The target was a DUF427 domain-containing protein.

Target sequence: MTKTGKARAVVKGTTVAEATEWEEVEGNVYFPPSSVRAEVLEKAELTTFCPWKGTASYYTLKVGDEKLENAAWYYPTPKDAAKEIKDHVAFYKSKVTVTVEVYQVSQEECK

Starting nanobody, numbered sequentially along the chain: QVQLQESGGGLVQAGGSLRLSCAASGNIFSIDSMGWYRQAPGKEREFVAGIKSGGTNYADSVKGRFTISRDNAKNTVYLQMNSLKPEDTAVYYCAAFEEEIHKNYWGQGTQVTVSS

A model of the two together, with the target as the first chain:
Amino acid sequence: MTKTGKARAVVKGTTVAEATEWEEVEGNVYFPPSSVRAEVLEKAELTTFCPWKGTASYYTLKVGDEKLENAAWYYPTPKDAAKEIKDHVAFYKSKVTVTVEVYQVSQEECK
Amino acid sequence: QVQLQESGGGLVQAGGSLRLSCAASGNIFSIDSMGWYRQAPGKEREFVAGIKSGGTNYADSVKGRFTISRDNAKNTVYLQMNSLKPEDTAVYYCAAFEEEIHKNYWGQGTQVTVSS
């Protein structure tokens, strides 16, 4: 589900991703690839398998002196059900602080 | 922690049937989908079938011959394999997927051998 607002991923005070438009799928925030700092991403060997989304590949994050192994995933060749998140980057909330502020078309509600 | 235990594999003649079972135990309330994957010698592990509360999903190579189902009271997923062919010979792995933490859980696999 496409969201608009501000989504941010932070590692020890360093912003590694920031987007005004992103996808949310089953409790995870998927950042457009252009919104992620490519220099912090290192491809990893781990893969996981979702019956509907396909095979996920992984990144290790290298941020300053921090190395967070397998801290992010993406779907390079998603199945049809997940085409909209192709190459989008999601982060493990146990390793990366992910925050979202969802904007509405109107911020003020009339009573 | 989720544990998966497969059963029902074995040797069967072409055209025959087998039913695989995968019993899930542990912290299973957070599992979003379960499924079956298989790996033949010299090949990559491939998707066979998946099941979640919203439906089922099949690889094209098994549609019409294999049926995935589940018994929620037993936390068990089944793969009914009919019209088996020699190319169905593989180790079959049960898998569970937890969306919120994006994590797989795997069984140890069960051998299915289809003789011509």

Every structure and outcome here was predicted by computation, and none was measured.

Round 1 made K52G/I101D in the binder. K52, in CDR2, lay against target W52, while I101, in CDR3, only grazed target Y92. The modelled interface deteriorated sharply, and no reliable binding pose emerged. Glycine may have left the tryptophan uncovered, though the new negative charge at 101 could also have contributed.

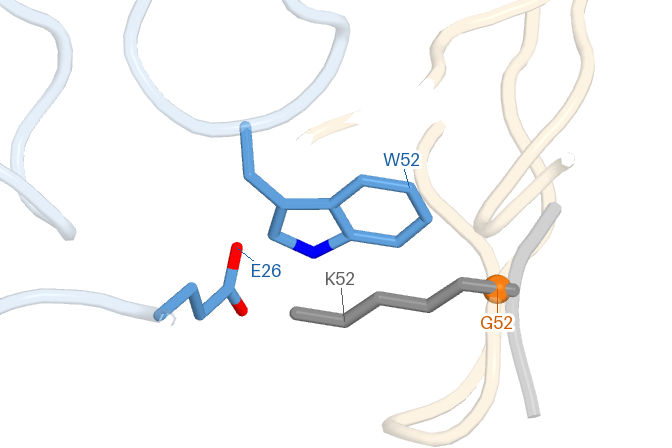
Binder K52G near target E26 and W52, overlaid on the earlier pose, with the old side chain gray, the new residue orange and target residues blue. Here and below, any dashes link polar atoms that lie close in one sampled model; the text goes by what most predictions agree on, which may be fewer bonds.

Round 2 tried G50L/H102S. Binder G50 had only glancing contact with target P51 and W52. H102 hydrogen-bonded to target Y58, W73, Y75 and Y92 and packed against W73 and Y92. The variant was predicted to bind far more weakly and could not be placed with confidence. Serine was perhaps too small for that aromatic cluster, or leucine too bulky at 50.

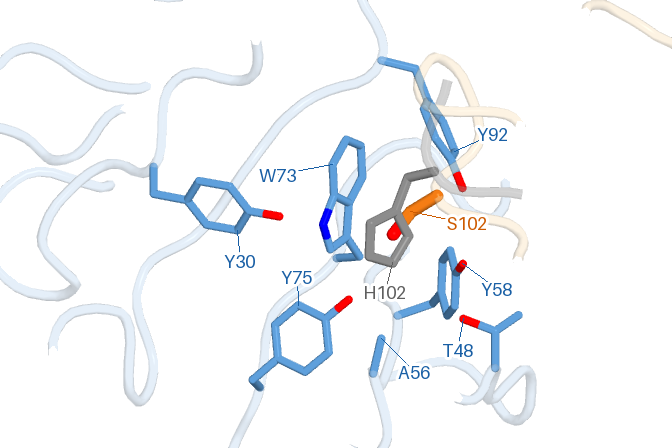
Binder H102S among target Y58, W73, Y75 and Y92.

In round 3, N57K replaced a CDR2 asparagine that hydrogen-bonded to the backbone of target P51 and rested on W52. This mutation was expected to reduce affinity greatly, and the pose became uncertain. Lysine may have given up the hydrogen bond while bringing a positive charge near target K79.

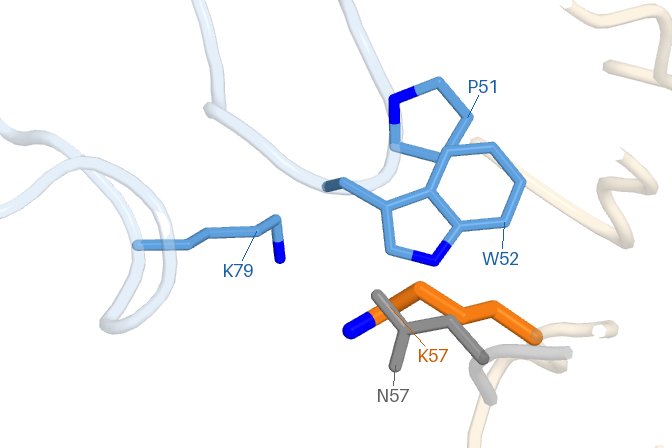
Binder N57K beside target P51, W52 and K79.

Round 4 introduced K52T/E99Q. Binder K52 covered target W52. E99, in CDR3, formed a salt bridge with target K53, bonded through its backbone to N28, and pressed against the like-charged E26. Predicted binding was much weaker, with no dependable pose. Losing the salt bridge may have outweighed any relief of repulsion, but the mutations were not separated.

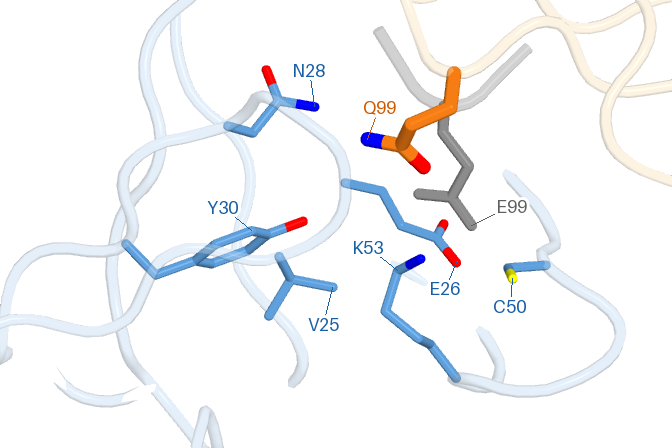
Binder E99Q, overlaid on the earlier pose, near target E26, N28 and K53.

Round 5 tested I51L/N104G. Binder I51 just brushed target W52, whereas N104, in CDR3, lay against target T48 and F49 and hydrogen-bonded to the F49 backbone. The modelled interface deteriorated. L51 remained peripheral and G104 made no lasting contact. Other contacts shifted, with binder Y37 moving from target F49 to P51. The missing amide at 104 was the likelier cause.

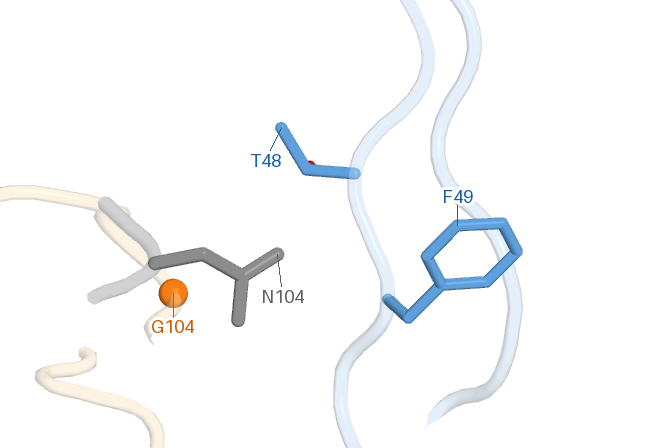
Binder N104G beside target T48 and F49.

Round 6 made E99H alone, replacing the binder's salt-bridge partner for target K53. The variant was predicted to bind more weakly. Histidine touched and hydrogen-bonded to target E26, but the links to K53 and N28 were gone. Those links were apparently worth more than avoiding two neighboring negative charges.

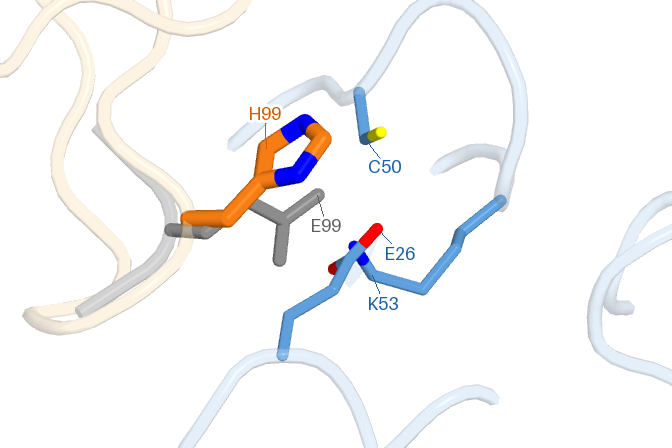
Binder E99H with target E26, C50 and K53.

In round 7 the mutations were S53V/N57D. Binder S53 had no consistent partner, while N57 engaged target P51 and W52. Together they were expected to reduce affinity. V53 stayed out of contact. D57 kept W52 and gained a salt bridge to target K79, but lost the bond to the P51 backbone, and binder S33 let go of P51 and W52. The charge pair seemingly did not cover these losses.

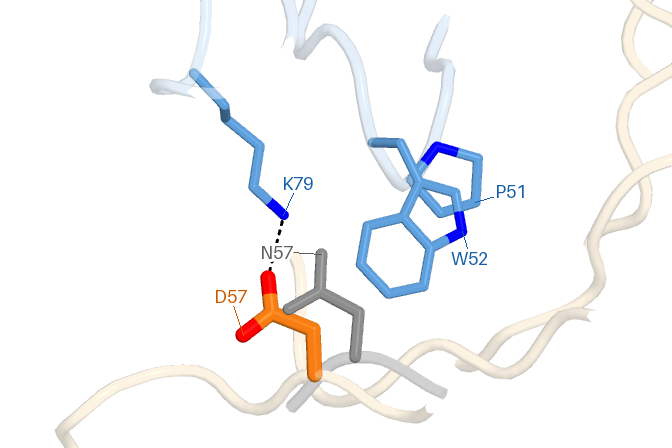
Binder N57D with target P51, W52 and K79.

Round 8 put H102L at the binder position that bonded to target Y58, W73, Y75 and Y92. Predicted affinity fell. Leucine retained only the packing against W73, although binder I101 picked up a backbone hydrogen bond to Y92. This suggested that the cluster, for all its aromatic rings, favored a partner for its polar groups as well.

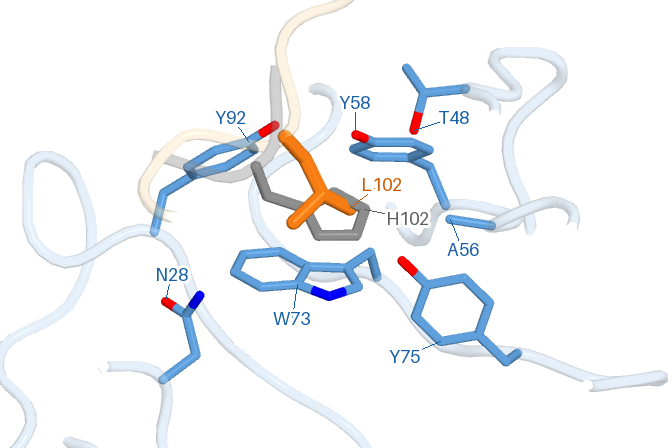
Binder H102L surrounded by target Y58, W73, Y75 and Y92.

Round 9 exchanged the same histidine, with its bonds to the target's aromatic cluster, through H102W. The modelled interface deteriorated severely, leaving no trustworthy pose. Tryptophan is aromatic and can donate a hydrogen bond, but it was probably too large, and it lacks histidine's acceptor nitrogen.

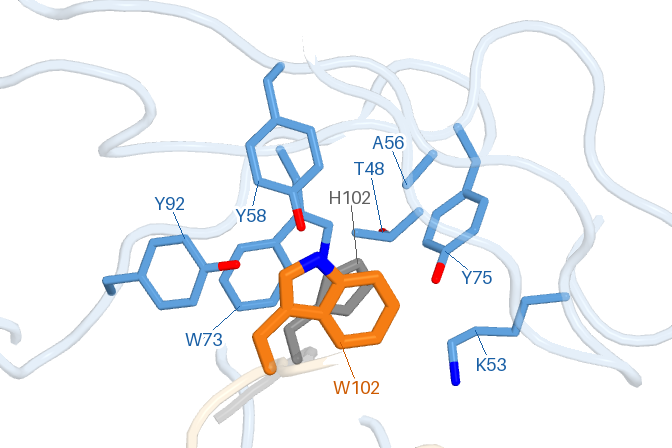
Binder H102W, overlaid on the earlier pose, among target Y58, W73, Y75 and Y92.

Round 10 combined S33G/N57H. Binder S33, in CDR1, touched target P51 and W52, the same pair that N57 engaged. The variant was predicted to bind much more weakly, and its placement was unreliable. Removing one side chain while enlarging another may have spoiled the fit around this target loop.

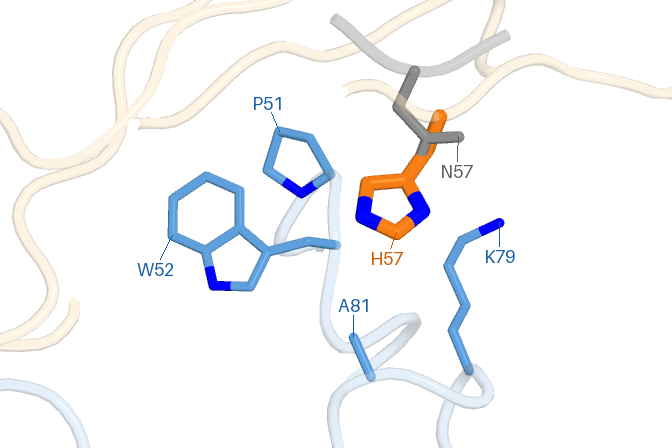
Binder N57H near target P51, W52, K79 and A81.

In round 11, G50Y added a ring where the binder had scarcely reached target P51 and W52. The mutation was expected to reduce affinity. Y50 packed against both residues, but binder S33 lost both and F47 traded P51 for target K79. Although binder Y37 and F97 now reached P51, the tyrosine appeared to displace its neighbors at a net cost.

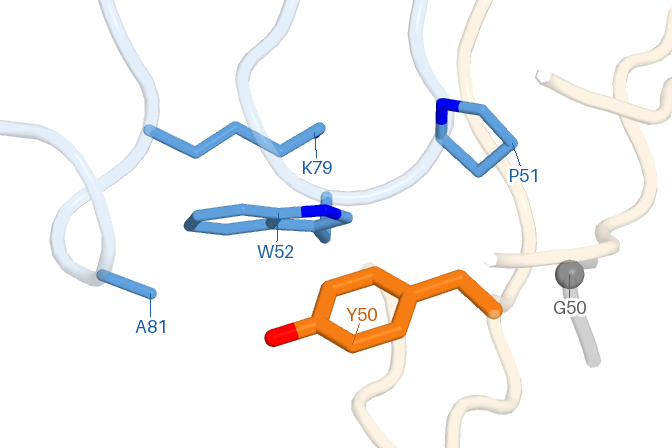
Binder G50Y with target P51, W52, K79 and A81.

Round 12 tried S33R/H102A, altering the binder's contacts with target P51 and W52 and with the aromatic cluster. Predicted binding weakened greatly, and no credible pose was found. Alanine cannot make histidine's side-chain hydrogen bonds, a plausible cause, though arginine may have added to the damage.

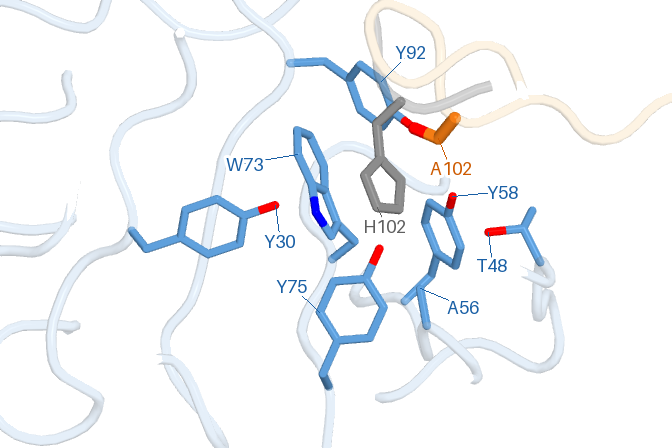
Binder H102A amid target Y58, W73, Y75 and Y92.

Round 13 made T56R/F97Y. Binder T56 skimmed target W52, and F97, in CDR3, sat against target F49 and C50. The modelled interface deteriorated. Both new residues kept the old contacts, while binder S33 lost target P51 and E99 lost its backbone bond to target N28. Contacts at the mutated positions did not explain the result.

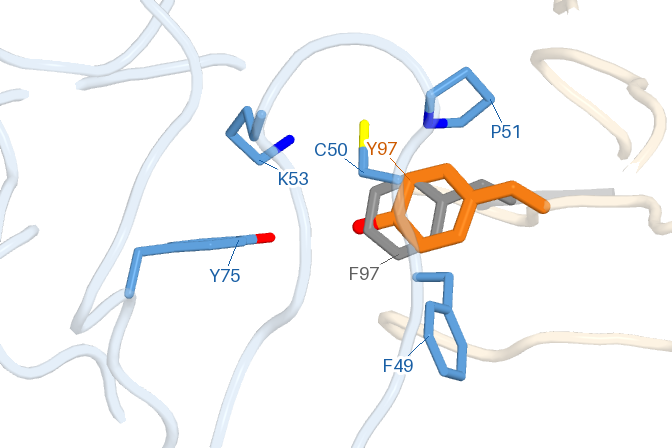
Binder F97Y beside target F49, C50 and P51.

Round 14 tested S33R/N57T, at two binder positions that both met target P51 and W52. The pair was expected to reduce affinity. R33 packed against target C50 and W52 and formed a salt bridge with E26, but also came close to the positive K53. T57 touched P51 and W52 without the backbone hydrogen bond. Repulsion and the lost bond may have outweighed the new bridge.

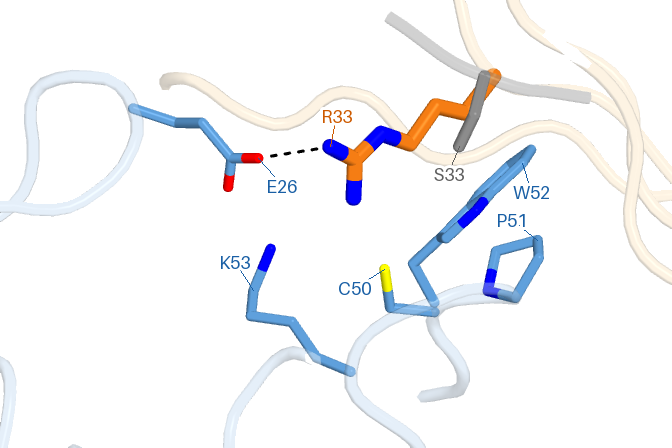
Binder S33R with target E26, C50, W52 and K53.

In round 15, still on the starting design, N104Q lengthened the binder amide that contacted target T48 and F49. The variant was predicted to bind far more tightly and became the best design so far. Q104 kept the T48 packing and the bond to the F49 backbone. In the binder framework, Y37 gained a hydrogen bond to the target C50 backbone and contact with P51, while F47 reached target K79. Binder S33 lost its contacts, and N57 its bond to P51. The extra methylene probably let the nanobody settle differently while preserving the bond to F49.

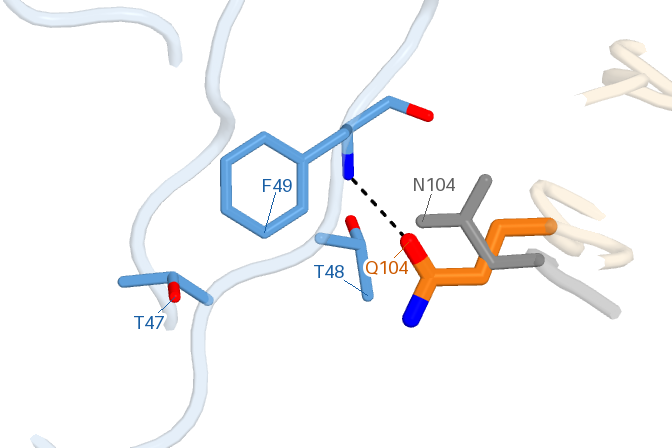
Binder N104Q alongside target T47, T48 and F49.

Round 16 added K52E/E99Q to the N104Q design. Here binder K52 touched target W52 and formed a salt bridge with E26, while E99 still paired with target K53. The modelled interface deteriorated drastically, with no secure pose. The likely reason was that both salt bridges were removed and another negative charge was brought toward E26.

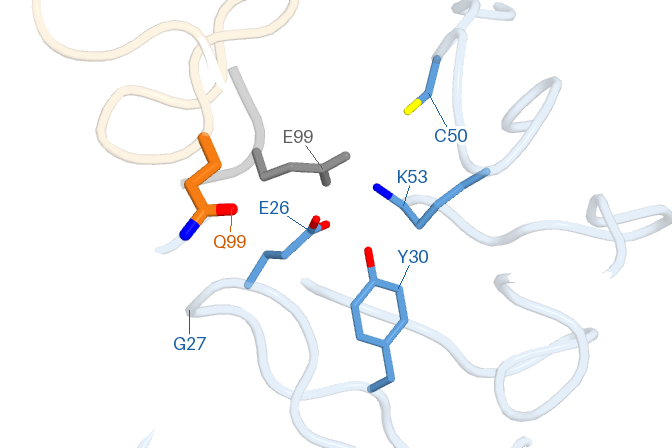
Binder E99Q, overlaid on the earlier pose, with target E26, Y30 and K53.

Round 17 applied N57D/E100S to the N104Q design, in which binder N57 only rested on target W52 and E100 lay at the fringe of target E26 and N28. The mutations were expected to enhance affinity, and both were carried forward. D57 exchanged the W52 contact for a salt bridge with target K79, and S100 grazed N28. Unlike in round 7, position 57 had no bond to P51 left to lose, which may explain the reversal. Removing a negative charge near E26 could also have helped.

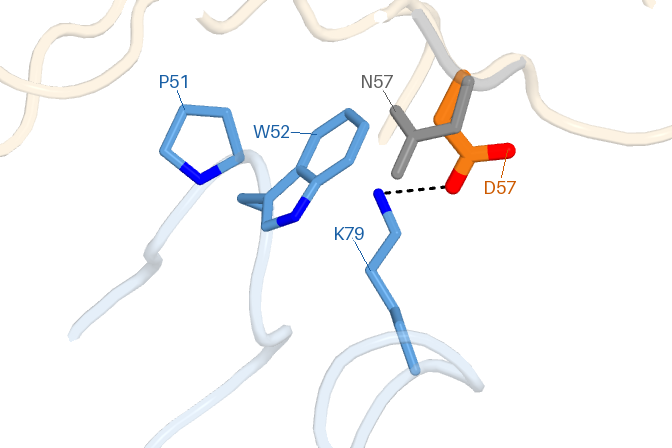
Binder N57D near target P51, W52 and K79.

Round 18 brought D32Y/E98I into the best design so far. Neither binder D32, in CDR1, nor E98, in CDR3, had a stable target contact. The modelled interface improved, and both mutations were kept. Y32 spread across target V25, E26, C50 and W52, while I98 remained out of contact. Binder E99 gained hydrogen bonds to target N28 and Y30 and contact with V25, and its repulsion with E26 eased, though binder K52 lost its bridge to E26. The new aromatic packing was the most direct explanation, but an indirect effect of I98 could not be excluded.

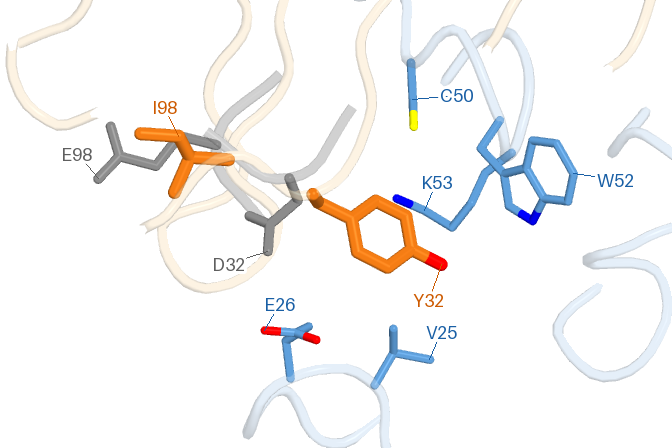
Binder D32Y/E98I with target V25, E26, C50, W52 and K53.

Round 19 tried F97V on that design, replacing the binder ring that lay against target F49 and C50. The variant was predicted to bind far more weakly and was set aside. Valine made no persistent contact, and binder Y32 and Y37 both lost their hold on C50, despite new hydrogen bonds elsewhere. The phenyl ring probably filled a space that valine could not span and supported the contacts around it.

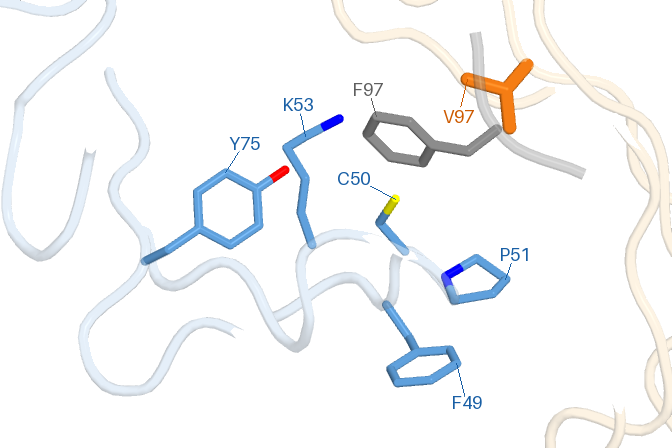
Binder F97V next to target F49, C50 and P51.

The best design overall came from round 18 and carried D32Y/N57D/E98I/E100S/N104Q. Its interface was modelled with confidence, and it was predicted to bind far more tightly than the starting nanobody.

Final sequence: QVQLQESGGGLVQAGGSLRLSCAASGNIFSIYSMGWYRQAPGKEREFVAGIKSGGTDYADSVKGRFTISRDNAKNTVYLQMNSLKPEDTAVYYCAAFIESIHKQYWGQGTQVTVSS

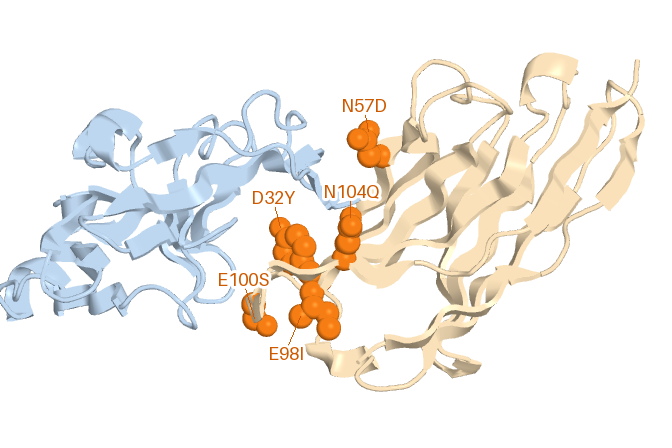
The whole final complex, with the target pale blue, the binder pale orange and the side chains that differ from the start as orange spheres.

The predictions favored a binder that surrounded the target's F49 to W52 segment with aromatic side chains: Y32 and F97 from the CDRs, and Y37, F47 and W106 from the framework. They also favored well-placed polar groups. Binder H102 bonded within the target's Y58, W73, Y75 and Y92 cluster, the acidic E99 paired with target K53, and glutamine at 104 reached the F49 backbone, giving the only large gain. Aspartate at 57, facing target K79, was favored in the company of Q104 and S100, but not in the earlier setting. Binder K52 was best left against target W52, although it was never changed alone.

The predictions argued against replacing binder H102 with a purely hydrophobic or larger side chain, removing the negative charge at 99, shrinking F97, adding bulk at G50 or placing lysine at 57. A new salt bridge or ring contact was not enough in itself: the favored designs added contacts while keeping the packing of F97, the charge pair at E99 and the hydrogen bonds at 102 and 104.